# A nanobody against a Roseovarius Hpt domain

The target was an Hpt domain-containing protein from Roseovarius, and the sequence used may be just one domain of it. The site was a largely helical, acidic surface, with aspartates and glutamates surrounding a patch of leucine, isoleucine and alanines.

Target sequence: MLGEHHSEKMPESMRRGIETLRVKFVDEMDSRILSIEAAVADIRNYETCTEAASAIAIAAHNLAGLAPSLGFEEIGTVAAETEQLWEKVRENALLRQCSESERQPALAKVEALLDLLEKTLEEEPFALCAS

Starting nanobody, 120 residues: QVQLQESGGGLVQPGGSLRLSCAASGSISSFNMTGWYRQTPGNQRELVATIRFTGRIRYADSLKGRFTISRENAENTVYLQMNSLKPEDTAIYYCKYVGVVGYGGTEDYWGQGTQVTVSS

Folding the sequences together gives this model.
């Protein structure tokens, strides 16, 4: 507790910088949600959807990397799980081995991710600002 | 070019109702999200309600139960039914249409706004 005489405690300018990044992260949430939803819709409507599966995995990867550093730990966890499942779906689509038993859990997880992103929009003080 | 036409605003007494509509026309045939925002002078534009192509609806918490959003898919029109209007609902109401481009971005379209005035 007392070993923080160094400026390793978060300086005010860095705290404001992280808050700015949190606001931007939330401001871009509608775009993320819409893009993921579009990919999920294409998955549900097509036999082979390597592009859509890849887009979901990429979006999940980016969330898993960014969200925890901004204080959104649950998003980070669910996004990492989403990425892993959708990488498997994409790999199997490339091998023409897609099955409903693999797609069902992957769809459930990305829907859980979408629900969590939506909940975050509703709960953040900065989420009510429209651009 | 996408053109948005808002209508239905006006002057109403407290407790009254209005129905706003926003019709989209032009070269883009589908949208991933449509909705309504409002703005008072000196303040940021705030969410009122959105509806996504999946049917999922979101309202500002303070407006639940009084306002209802709906969409007419065949005519690319979104509606906002506003009941039990209060003076604090006085604002310019804007419709917003959003389309996804590929899987990586969106295009936002805004109407020019319609004034709603609730005066006692």
């Amino acid at each position: 507790m007392l070993g923080e005489h160094h400026s390793e405690k978060m300086p005010e300018s860095m705290r404001r910088g992280i808050e700015t990044l949190r606001v931007k992260f939330v401001d871009e949430m509608d775009s993320r949600i819409l893009s993921i939803e579009a990919a999920v819709a294409d998955i549900r409507n097509y036999e082979t959807c390597t592009e859509a599966a890849s887009a979901i995995a990429i979006a999940a990867h980016n969330l898993a990397g960014l969200a925890p550093s901004l204080g959104f730990e649950e998003i980070g966890t669910v996004a990492a799980e989403t990425e892993q499942l959708w990488e498997k779906v994409r790999e199997n689509a490339l091998l023409r081995q897609c099955s409903e038993s693999e797609r069902q859990p992957a769809l459930a997880k990305v829907e859980a991710l979408l629900d969590l992103l939506e909940k975050t929009l509703e709960e953040e003080p900065f989420a009510l600002c429209a651009s | 070019q996408v053109q948005l036409q808002e209508s239905g605003g006006g002057l109403v007494q407290p407790g009254g109702s209005l129905r706003l509509s926003c019709a989209a026309s032009g070269s883009i045939s589908s949208f991933n999200m449509t909705g309504w925002y409002r703005q008072t002078p000196g303040n940021q534009r705030e969410l009122v309600a959105t509806i996504r192509f999946t049917g999922r609806i979101r309202y500002a918490d303070s407006l639940k139960g009084r306002f209802t959003i709906s969409r007419e898919n065949a005519e690319n029109t979104v509606y906002l039914q506003m009941n039990s209007l209060k003076p604090e609902d006085t604002a310019i109401y804007y419709c917003k249409y959003v389309g996804v481009v590929g899987y990586g971005g969106t295009e936002d379209y805004w109407g020019q706004g319609t004034q709603v005035t609730v005066s006692s």

All structures and outcomes here are a structural model's predictions, plausible but untested by experiment. Numbering runs sequentially along each chain and follows no antibody scheme.

At the start, the binder's M33, V98 and V100 gathered around target L34. From CDR2, R52, R56 and R58 formed salt bridges to the target's acids, while Y103 in CDR3 lay across its alanines.

## The helical face around target L34 and A38

The first candidate was F53P/Y103R. Binder F53 had rested on target E37, A38 and A41. Y103 had covered target A38, A39, D42, E51, A52 and A55, with a hydrogen bond to D42 and a backbone one to S35. This was a poorer predicted binder, and the starting design stayed. The pose shifted, leaving P53 against target L34 and R103 with only a salt bridge to E51. That charge pair probably could not replace the broad aromatic contacts, though either swap may have been responsible.

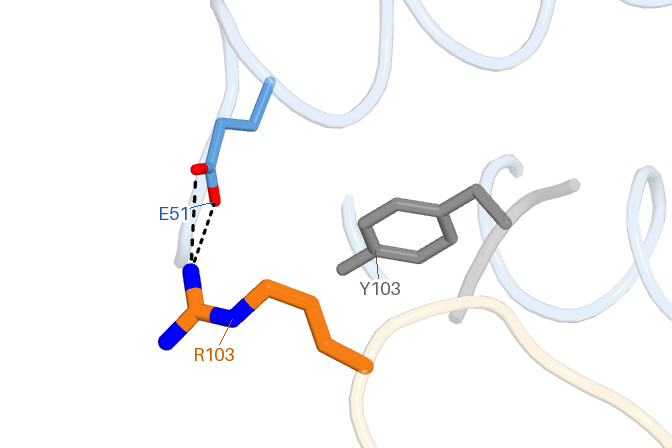
Y103R near target E51, with the old binder laid onto the new pose and, as in all close-ups, the old side chain gray, the new one orange and target residues blue. In every panel, a dashed line is a polar contact in that particular model; a bond that most other predictions lack is treated as absent in the text.

Next, V98I changed a CDR3 valine that sat against target L34. It gave a better predicted binder and became the best design so far. I98 kept that contact, while binder R52 came away from the leucine. The extra carbon plausibly filled the hydrophobic space more snugly.

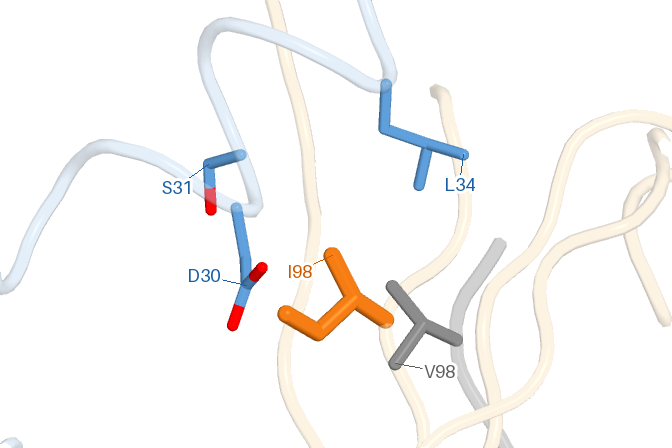
V98I beside target D30, S31 and L34.

## CDR2 and the acidic patch

In R52Y/D108E, the old arginine had lain against target I33 and E37 and formed salt bridges with E37 and E118, while binder D108 had only grazed target S31. The candidate was a poorer predicted binder and was dropped. Y52 hydrogen-bonded to target D30 and leaned on I33 and L34, and E108 found no lasting partner. Giving up E37 may have been the cost, but the swaps were not tested separately.

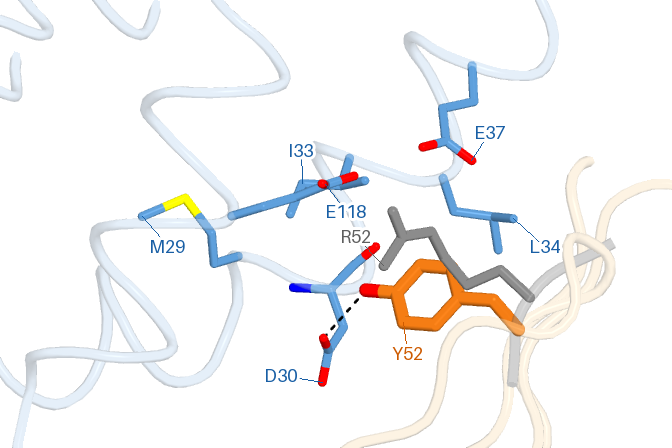
R52Y among target M29, D30, I33, L34, E37 and E118.

R52S/G105P replaced the same arginine, along with a CDR3 glycine at the fringe of target S35. The result was a better predicted binder, and both swaps were carried forward. S52 hydrogen-bonded to target E37, and P105 had no persistent contact. Elsewhere, binder M33 reached target I33, framework Y37 hydrogen-bonded to target D30, and framework L47 met target L121. Binder R58 let go of D30 and L121, and V100 of A38. A small residue that still engaged E37 may have let the framework settle closer, though the proline could also have helped by stiffening CDR3.

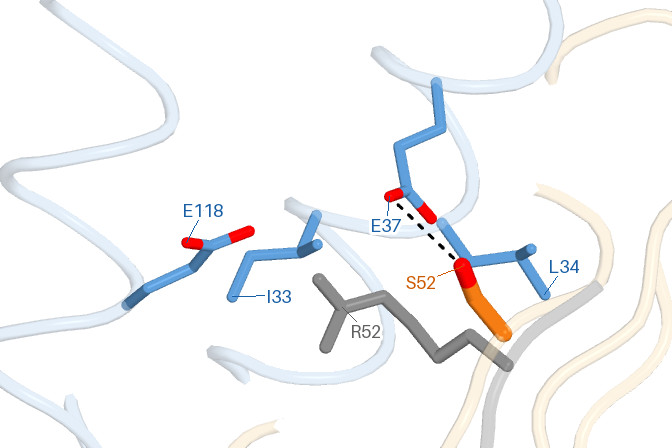
R52S with target I33, L34, E37 and E118.

R58T removed an arginine that by now formed salt bridges with target E37 and E118 and lay along E118 and E122. This was a better predicted binder and became the best design so far. T58 stayed against E118 and E122 without the salt bridges, and binder R56 gained contact with target E37 and L114. Perhaps the two arginines had crowded each other, and shortening one let the other settle.

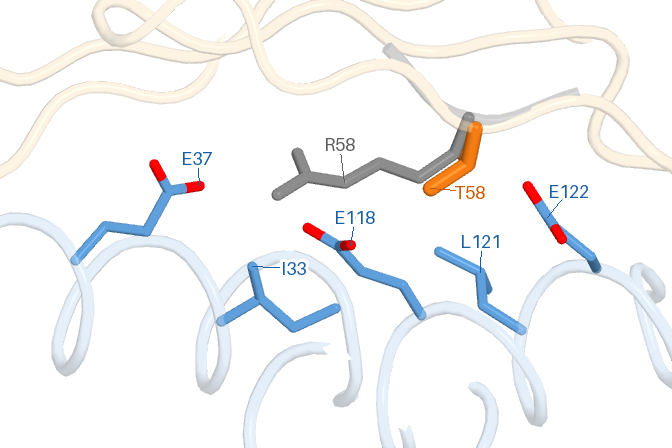
R58T with target I33, E37, E118, L121 and E122.

T54R/R56Y changed a threonine hydrogen-bonded to target E37 and an arginine that, besides touching target E37 and L114, formed salt bridges with E111, D115 and E118. It was a far poorer predicted binder and was discarded. The nanobody could not be placed reliably, so there were no new contacts to interpret. Lost salt bridges were a likely cause, although the long side chain at 54 may have contributed.

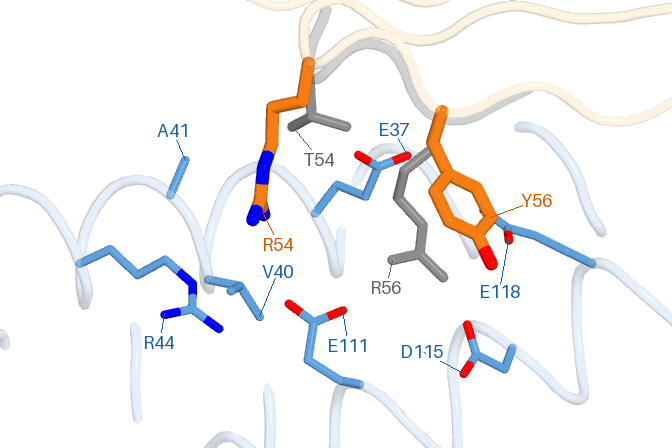
T54R/R56Y laid onto the earlier design's pose, with target E37, V40, A41, R44, E111, D115 and E118.

S52G/T54V took away the hydroxyls of binder residues that each hydrogen-bonded to target E37. A poorer predicted binder resulted, and neither swap was kept. G52 and V54 hardly reached E37, and binder F53 lost its hold on target L34 and E37, although R56 gained a salt bridge to that glutamate. A carboxylate in an interface generally needs hydrogen-bond donors, so at least one of these hydroxyls probably mattered.

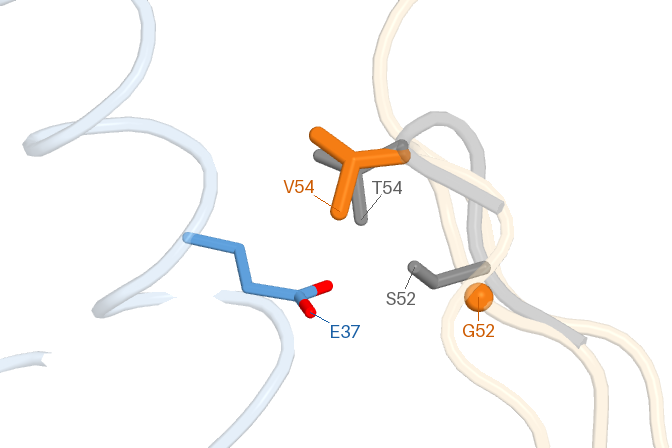
S52G/T54V beside target E37.

## The hydrophobic patch and its alanines

For M33F/Y103V, the old methionine had touched target D30, I33 and L34, and the tyrosine had spanned the target's alanines and E51 while hydrogen-bonding to D42. The pair made a poorer predicted binder and was set aside. F33 kept the methionine's partners, but V103 managed only a glancing contact with target E51. The uncovered alanines and lost hydrogen bond seemed the likelier explanation, though a cost from F33 could not be excluded.

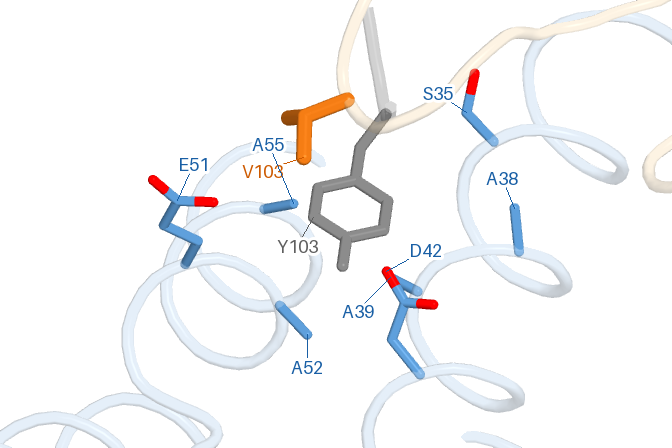
Y103V with target S35, A38, A39, D42, E51, A52 and A55.

S52W/F53S replaced the serine bonded to target E37 and the phenylalanine lying across target L34, E37, A38 and A41. It was a poorer predicted binder than the best design so far. W52 lay against target D30, I33 and L34, binder M33 lost the latter two, and S53 made no stable contact. The tryptophan apparently competed for surface that was already covered, while the phenylalanine's contacts were forfeited.

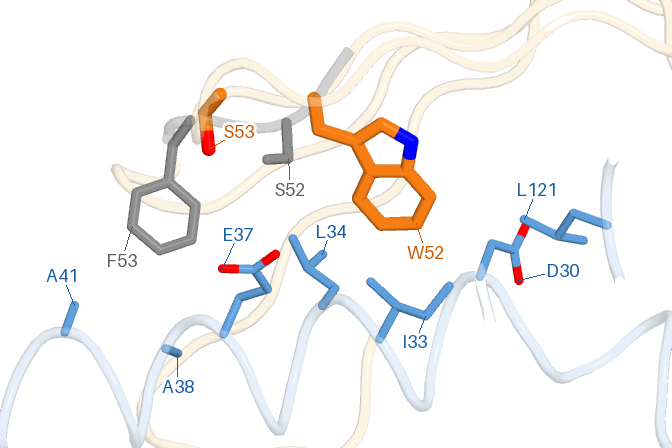
S52W/F53S with target D30, I33, L34, E37, A38, A41 and L121.

Y103H changed only the tyrosine over the target's alanines and D42. Predicted binding was about the same, so tyrosine stayed. H103 kept the hydrogen bond to D42 and all the old partners except A38, and binder F31 picked up target A41. A flat ring with a polar group seemed sufficient here, which would also fit the results with arginine and valine.

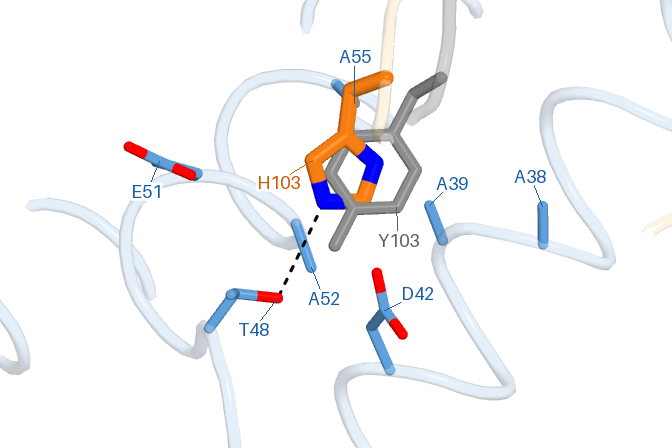
Y103H with target A38, A39, D42, T48, E51, A52 and A55.

## The loops along target S31, S35 and A38

T106F replaced a threonine that touched and hydrogen-bonded to target S31. The candidate was a comparable predicted binder and was not adopted. F106 spread over target S31, L34 and S35 without the hydrogen bond, and binder F31 lost target D42. The wider contact may simply have offset those losses.

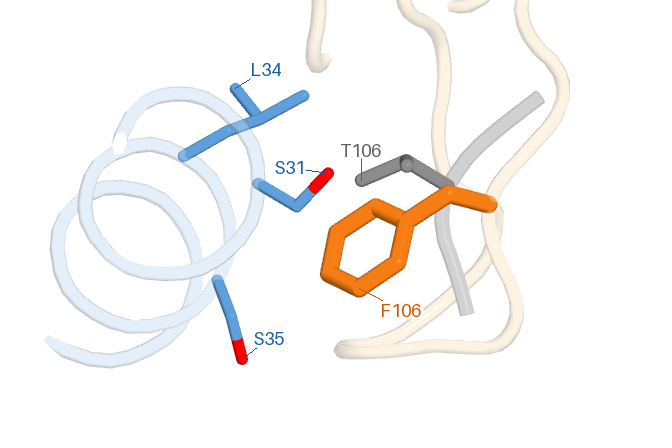
T106F beside target S31, L34 and S35.

G99A added a methyl group to a glycine that only brushed target L34. Predicted binding was essentially unchanged, and glycine remained. A99 was just as marginal to the leucine, suggesting that the methyl had room but nothing useful to reach.

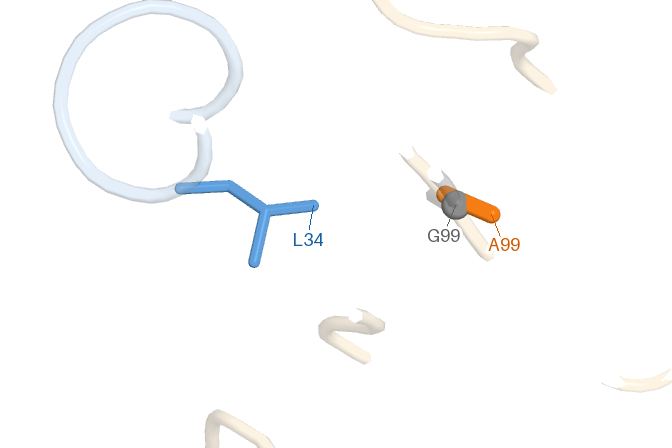
G99A near target L34.

F31M changed a CDR1 ring that rested against target A38 and D42. This was neither a better nor a poorer predicted binder, and F31 was retained. M31 held only A38, which binder Y103 no longer contacted. The ring's contact with D42 therefore appeared to be worth little.

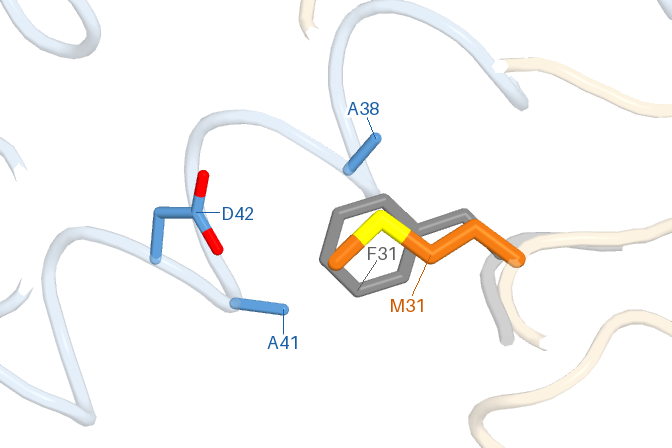
F31M with target A38, A41 and D42.

In G104L, the old glycine had made a backbone hydrogen bond to target S35. The candidate came out about level in predicted binding and was not kept. L104 scarcely met S35, and binder T106 lost target S31. In exchange, binder F31 reached target A41, V100 reached A38, and R56 formed a salt bridge with E37. These changes probably cancelled out.

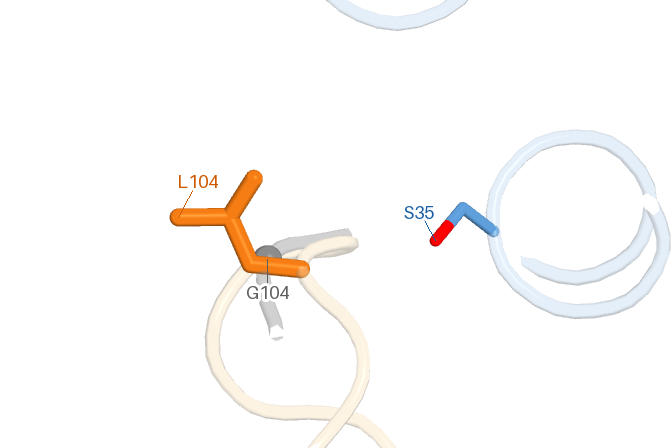
G104L beside target S35.

## Along the target's acidic helices

I57T changed a CDR2 isoleucine in faint contact with target E122. It gave a similar predicted binder, leaving the best design so far in place. T57 only skimmed target E118 and E122, so this side chain probably contributed little in either form.

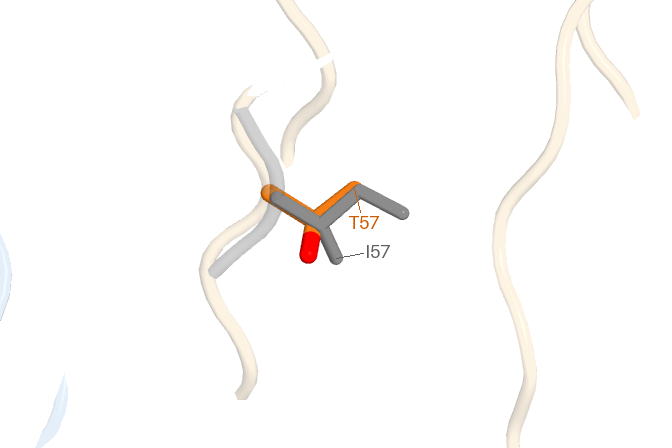
I57T, with no target residue close enough to be drawn.

D108R reversed the charge of the aspartate that grazed target S31. Predicted binding hardly moved, and the aspartate stayed. R108 came just within reach of target D27 and S31 but formed no salt bridge. Even against this acidic target, a loosely placed positive charge seemed to add nothing.

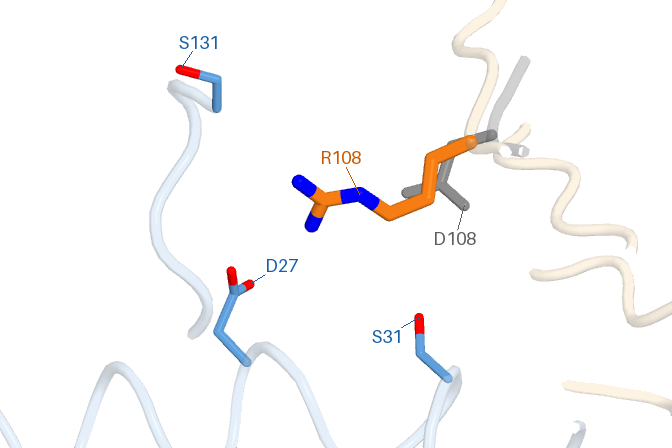
D108R with target D27, S31 and S131.

R56N replaced the arginine that lay against target E37 and L114 and paired with E111, D115 and E118. The candidate was a far poorer predicted binder and was rejected. N56 made only a hydrogen bond to E37. Binder F31, E46 and T58 also lost contact with target D42, P125 and E118, respectively. This single swap isolated the importance of R56, whose charge and reach probably anchored CDR2 in the acidic cluster.

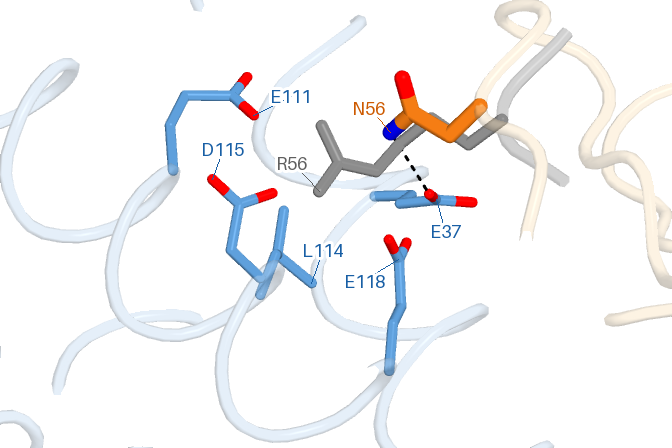
R56N with target E37, E111, L114, D115 and E118.

R56T/G102D changed that same arginine and a CDR3 glycine that lightly touched target A38. It too was a far poorer predicted binder. The nanobody adopted a different pose, with T56 hydrogen-bonded to target D42 and D102 grazing target I58. Losing the arginine could have been enough, although an added acid facing an acidic surface may have made matters worse.

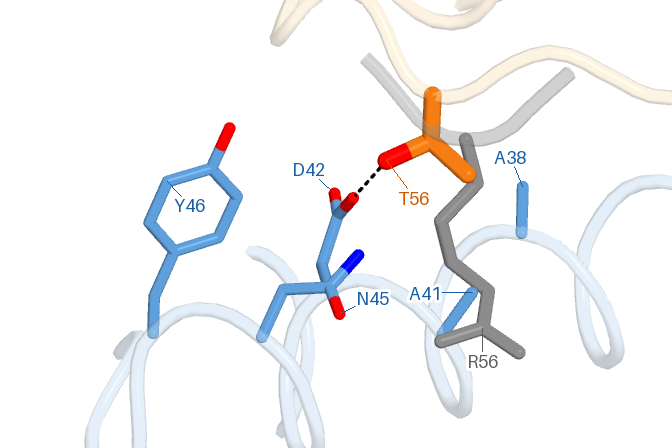
R56T with target A38, A41, D42, N45 and Y46, the old binder laid onto the new pose.

## The whole interface

The best design overall carried R52S/R58T/V98I/G105P. It was a far better predicted binder than the starting nanobody, and its interface was modelled with confidence.

Final sequence: QVQLQESGGGLVQPGGSLRLSCAASGSISSFNMTGWYRQTPGNQRELVATISFTGRITYADSLKGRFTISRENAENTVYLQMNSLKPEDTAIYYCKYIGVVGYGPTEDYWGQGTQVTVSS

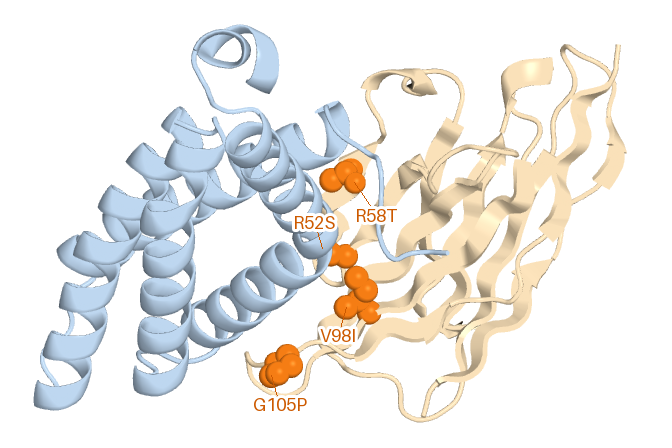
The whole final complex, with the target pale blue, the binder pale orange and the side chains that differ from the start as orange spheres.

Most clearly, the predictions favored arginine at binder position 56, reaching target E111, D115 and E118. Around it they favored small hydroxyl side chains: S52 and T54 toward target E37, and T58 against target E118 and E122. Where a positive charge sat seemed to matter more than how many there were.

Over target L34 and the alanines, the favored design placed hydrophobic M33, F53, I98 and V100, plus a hydrogen-bonding ring at 103, where tyrosine and histidine served about equally. Binder Y37 and K96 engaged target D30, and framework residues 45 to 47, 60, 61 and 64 met the target's stretch from L121 to A127, though no swap tested these contacts. Binder positions 31, 57, 99, 104, 106 and 108 each tolerated a single swap without gain.

The predictions argued most strongly against replacing R56. With less certainty, since those swaps came in pairs, they also argued against a bulky aromatic at 52, removing the hydroxyls at both 52 and 54, and giving up the ring at 53 or 103.